The target was an Arm DNA-binding domain-containing protein from Alistipes.

Target sequence: MYSWKQDGISVKVVLDKRYLRNNGAYPIRIRVIYKRILKEFNTGIEATPLEWEKIKSSKAKAFLGIQQHIKERFEMIVQITERLSEKQEFSIAALKSLFYEVTCPSLKVDKGQ

Starting minibinder sequence: GPSSEEEARRAYVRYMRRDLAEFERRVRSLRVSPEDRRRLFRARQLLRRALDREDGRAILRAFLRLAALMDRIEAANQ

All structures and binding outcomes here were predicted, and none were measured.

The first candidate carried Y12I and R57Q, and its predicted binding was greatly diminished. Binder Y12 had rested against target I45 and H69. Binder R57 had touched target A25 and E46, hydrogen-bonded to the E46 backbone and formed a salt bridge with E51. Without the ring and the charge, the binder could not be placed reliably, though the two effects were inseparable. The starting design remained the incumbent.

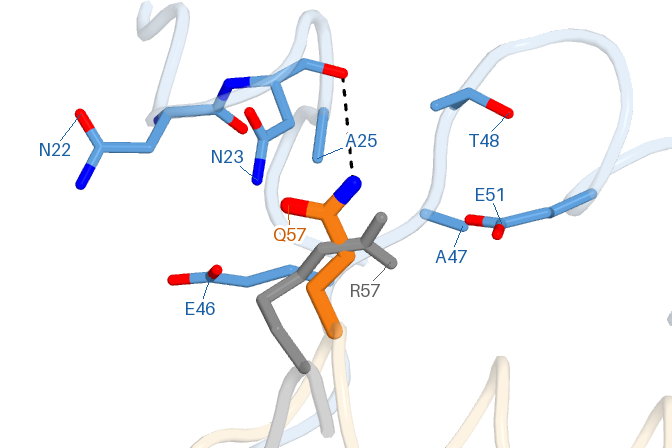
R57Q near target A25, E46 and E51, with the old side chain gray, the new one orange and target residues blue. These views use one predicted model apiece and draw its polar contacts as dashes; the description keeps to bonds found in a majority of the models.

With D19V introduced, predicted affinity rose. Valine kept the aspartate's contact with target G65 on the binder's first helix, and binder A67 gained a contact with target F63. Glycine offers no side-chain partner for a charge, so a small nonpolar group probably suited this spot better. This candidate became the incumbent.

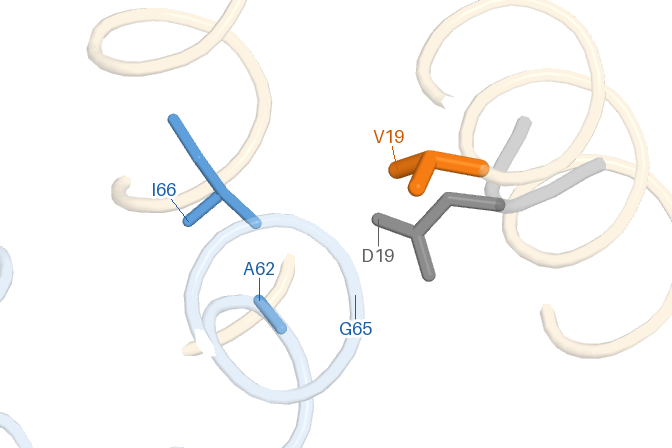
D19V beside target A62, G65 and I66.

When E7L and A67I were introduced into the incumbent, modelled binding weakened severely. Binder E7 had paired with target R73 and touched T103 and C104; leucine retained only C104. Binder I67 reached target A62 as well as F63, but binder Y15 lost target E72 and V19 lost G65. The missing salt bridge or added bulk could have been responsible, and neither replacement was kept.

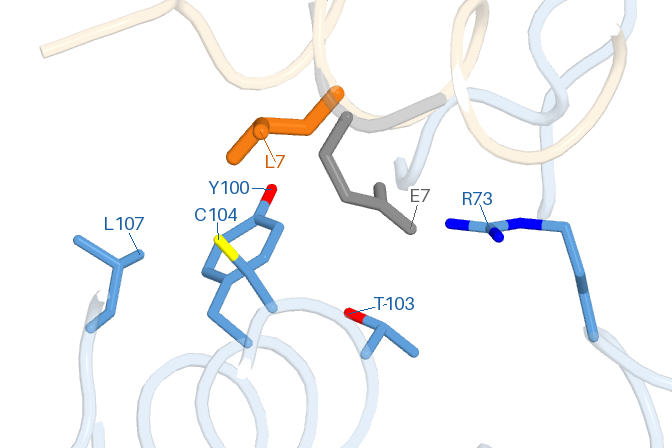
E7L among target R73, T103 and C104.

E7F and Y15W, placed together in the incumbent, shifted predicted binding very unfavorably. Binder F7 touched target C104 and L107 but could not pair with R73. Binder W15 stayed against target Q68, H69 and E72, while losing tyrosine's G65 contact and its hydrogen bond to E72. Either larger side chain might have fitted poorly, and both were discarded.

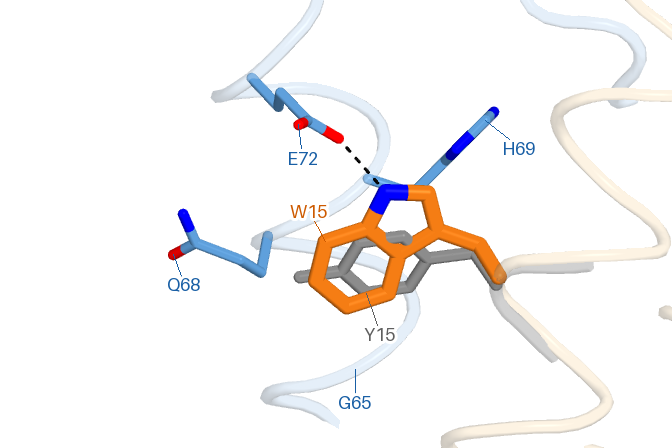
Y15W beside target G65, Q68, H69 and E72.

Predicted binding after S3Y was sharply reduced. Binder S3, in the opening loop, had no consistent partner, whereas tyrosine hydrogen-bonded to target R73 and lay against F99 and T103. However, binder E7 lost its R73 salt bridge and T103 contact, and S4 lost target Y100. The new ring apparently displaced more valuable interactions, so serine stayed.

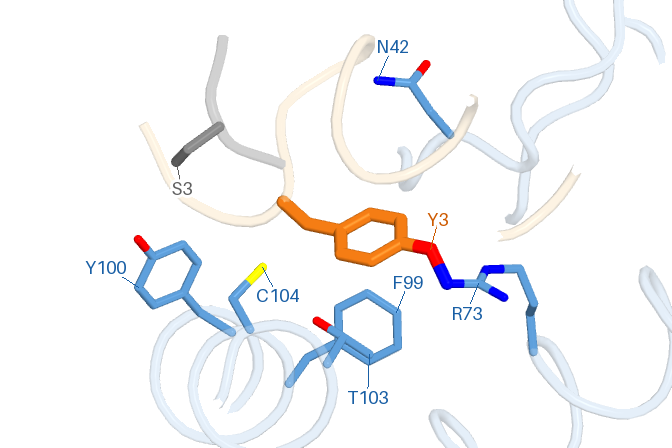
S3Y near target R73, F99 and T103, with the old binder laid onto the new pose.

The Y12V candidate showed greatly diminished predicted binding and was dropped. Binder Y12 had covered target G44, I45 and H69, and with valine no dependable binding arrangement emerged. A short, branched side chain probably could not span that surface and is also less suited to a helix, which might apply to the earlier isoleucine too.

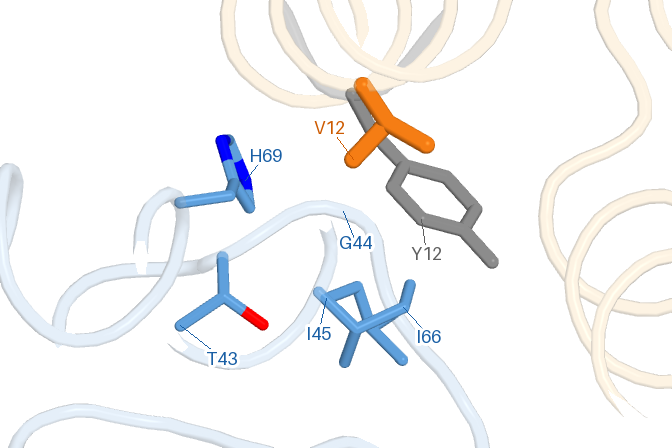
Y12V near target G44, I45 and H69.

With E5F introduced, computed affinity held about steady. The binder traded a salt bridge with target R21 for glancing contacts with N42 and E46, while its Y12 picked up target I66. The R21 pairing therefore seemed dispensable, but with no clear gain the incumbent kept E5.

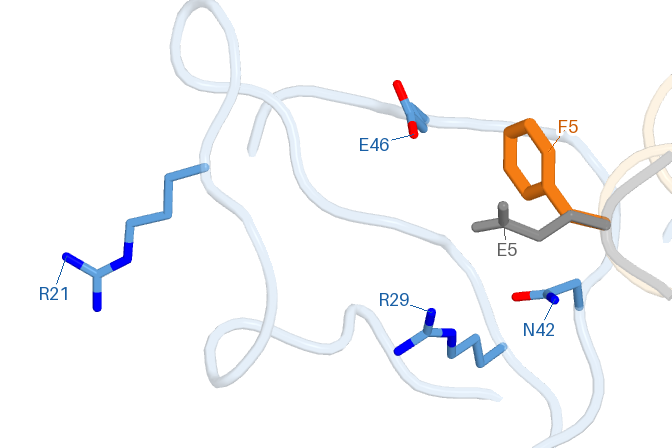
E5F near target R21, N42 and E46.

When A8G and A67I were introduced, predicted binding was much weakened. Binder A8 had nestled against target N42 and T43, which glycine only grazed, and binder I67 met target A62 instead of F63. The binder moved, breaking its S4 contact with target Y100 and its Y15 contacts with E72. Glycine might have loosened the helix, or isoleucine crowded the interface; neither was tested alone or retained.

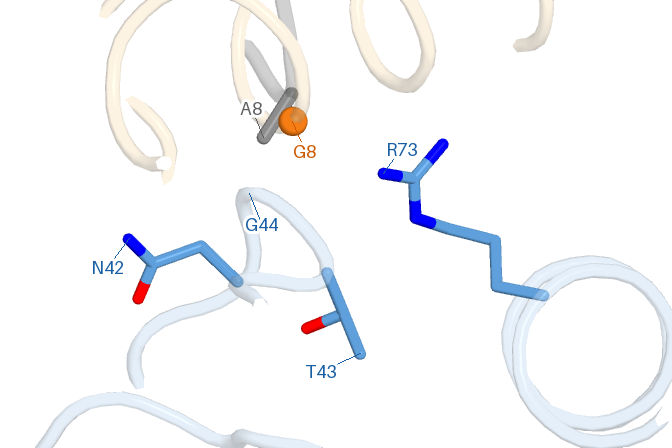
A8G beside target N42, T43, G44 and R73.

P2I and S4P, placed in the incumbent, shifted modelled binding favorably, and both were carried forward. Binder I2 brushed target C104 and S106, where proline had lacked a regular partner. Binder P4 lay against target Y100, as serine had. Proline suits the start of a helix and sits well against aromatic rings, a possible benefit, although this candidate alone could not apportion the credit.

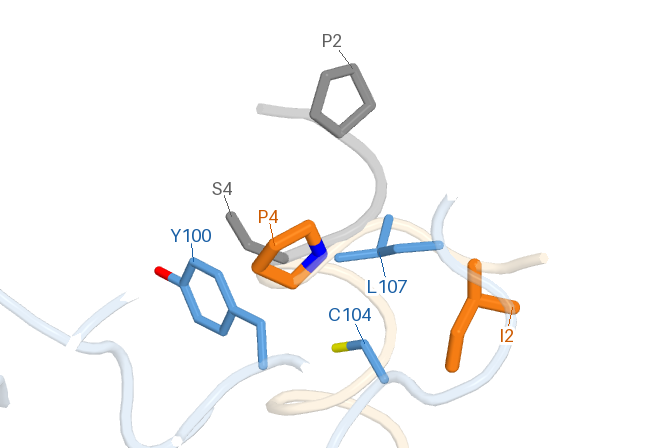
S4P and P2I near target Y100, C104 and L107.

Predicted binding after R26E was essentially unchanged. Binder R26 had only skimmed the like-charged target K61, and glutamate made a salt bridge with it. Meanwhile, binder Y15 lost target E72 and M16 lost I66. Those losses might have offset the pairing, or an exposed salt bridge was simply worth little. The incumbent retained R26.

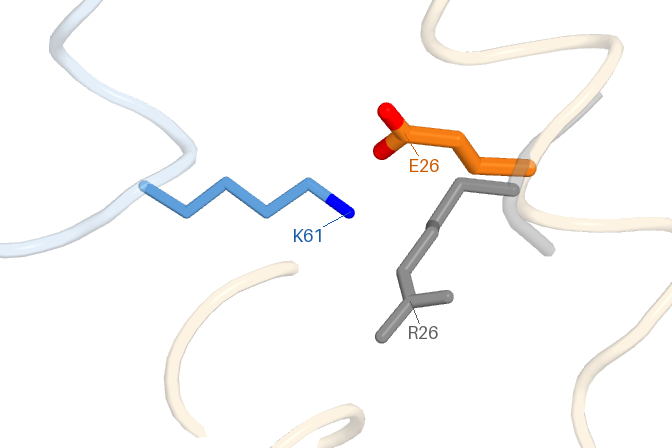
R26E beside target K61.

The candidate with E5L and R57K had greatly diminished predicted binding and was set aside. Binder E5 by then only grazed target N42, while R57 still engaged A25, E46 and E51. After the replacements, the binder's placement was uncertain. Lysine keeps the charge but lacks arginine's broad hydrogen-bonding group; since position 5 had tolerated phenylalanine, R57K was the likelier, though unproven, cause.

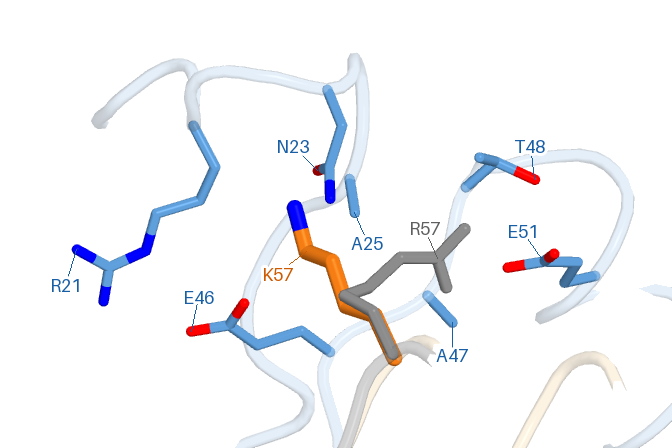
R57K near target A25, E46 and E51, with the variant laid onto the earlier design's pose.

With R57G introduced, predicted affinity fell steeply. Binder G57 kept only a faint touch on target E46, losing the backbone hydrogen bond, the A25 contact and the E51 salt bridge. The first helix also exchanged some contacts, with binder V19 leaving target G65. This single replacement supported an anchoring role for R57, which stayed.

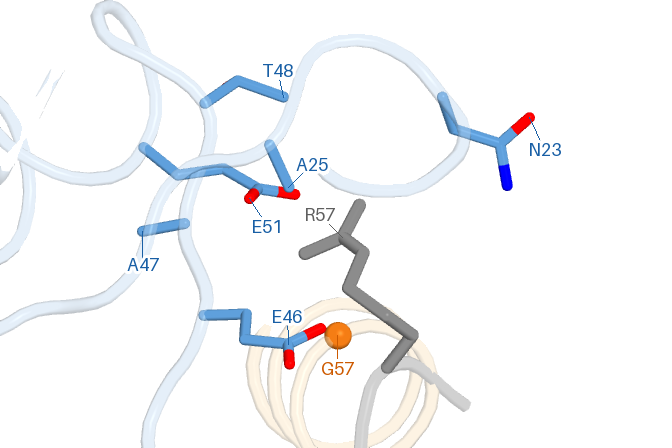
R57G near target A25, E46 and E51.

When Y15H was introduced, modelled binding improved, giving a new incumbent. Binder H15 kept target Q68 and H69, gave up E72 and hydrogen-bonded to the G65 backbone. Binder R26 also settled against target K61. The smaller polar ring seemed well matched to that backbone site, and the E72 hydrogen bond was evidently not essential.

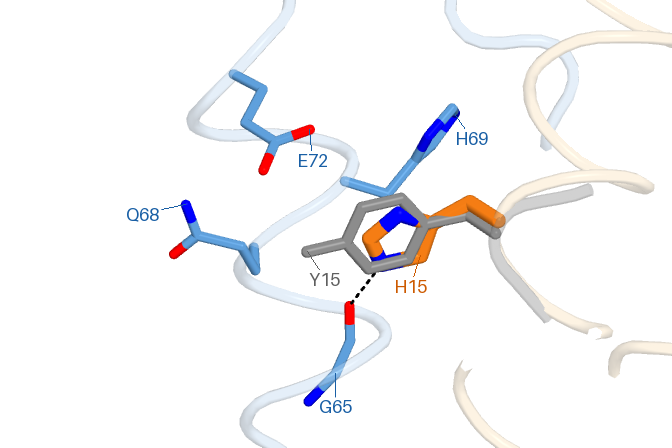
Y15H beside target G65, Q68, H69 and E72.

L60A, placed in the incumbent, shifted predicted binding strongly for the worse and was not kept. Binder L60, on the third helix, had filled the space by target A47, E51 and I55, where alanine made no lasting contact. The binder moved, its R57 losing target E46 and its R26 losing K61. Leucine's bulk probably helped seat the neighboring arginine at 57.

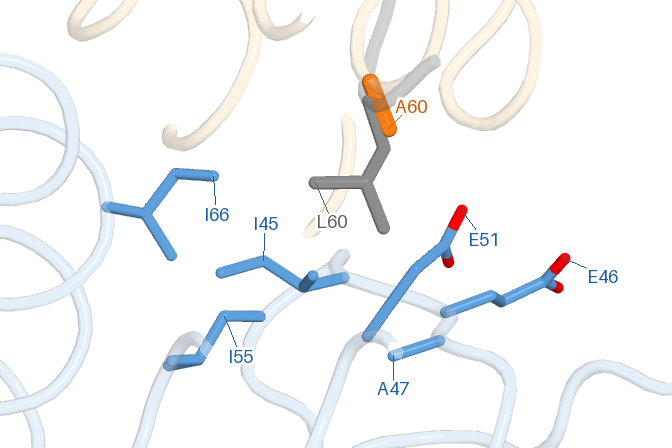
L60A near target A47, E51 and I55.

Predicted binding after L64H was heavily reduced. Binder L64 had touched target E51 and F63, and histidine kept only F63. Binder E74 gained a salt bridge with target K61, but among other changes binder F23 left A62 and R57 lost its hydrogen bond to the E46 backbone. A polar ring apparently fitted this leucine site poorly, and the incumbent stood.

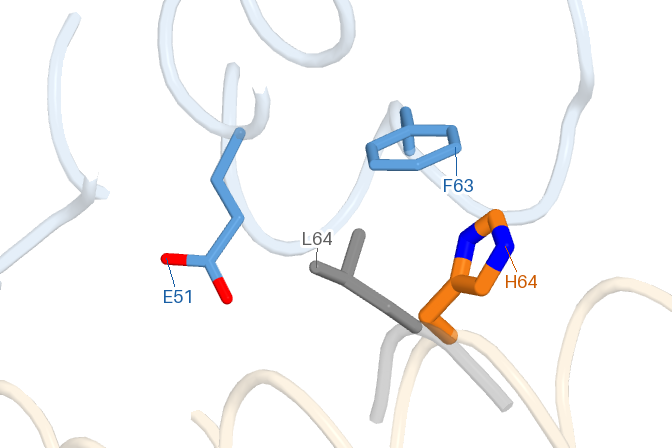
L64H beside target E51 and F63.

The I2P candidate preserved predicted binding. Binder P2 brushed target C104 and S106 just as isoleucine did. Because this restored the original residue at little apparent cost, S4P probably accounted for the earlier paired gain. The incumbent kept I2.

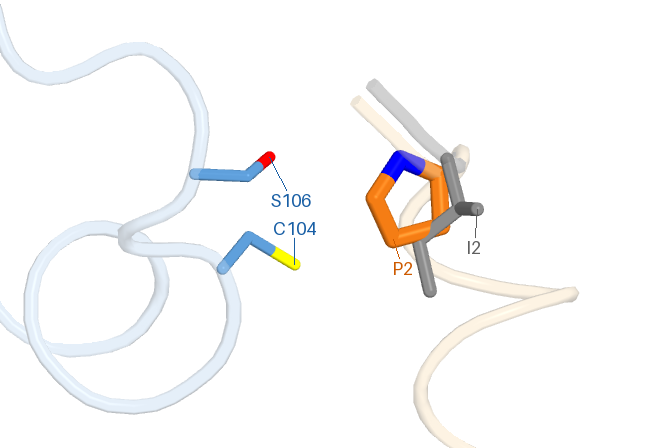
I2P near target C104 and S106.

The best design combined P2I, S4P, Y15H and D19V. Its predicted binding was far better than the starting design's, with a confidently modelled interface.

Final sequence: GISPEEEARRAYVRHMRRVLAEFERRVRSLRVSPEDRRRLFRARQLLRRALDREDGRAILRAFLRLAALMDRIEAANQ

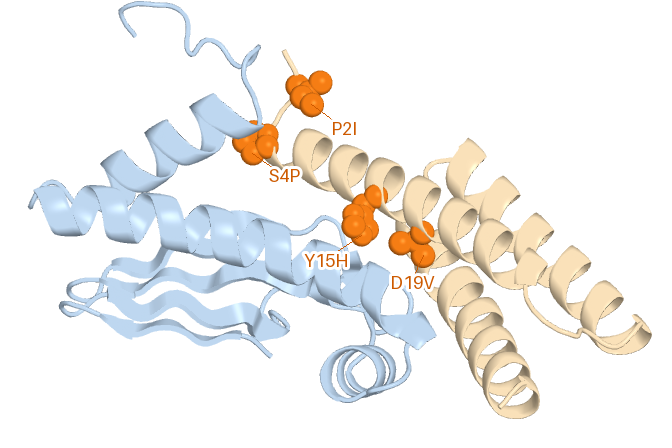
The final complex, with the target pale blue, the binder pale orange and side chains that differ from the start as orange spheres.

For this target, the predictions favored two well-seated binder helices. On the first, they favored proline at 4 against target Y100, a large aromatic at 12 over G44, I45 and H69, histidine at 15 bonding to the G65 backbone, and a small nonpolar residue at 19 beside G65. Keeping binder E7 for target R73 and binder A8 against N42 and T43 looked prudent, although both were replaced only in pairs. On the third helix, the predictions favored arginine at 57 for the target's E46 backbone and E51, with leucines at 60 and 64 covering A47, E51, I55 and F63. Binder M16, F23 and F63 added nonpolar contacts but went untested.

Binder positions 2, 5 and 26 appeared more tolerant. The predictions disfavored shrinking 12, 57 or 60, placing a polar ring at 64, and adding a bulky ring at 3, with weaker evidence against enlarging 67. New contacts brought no predicted benefit when they came at the expense of the anchoring ones.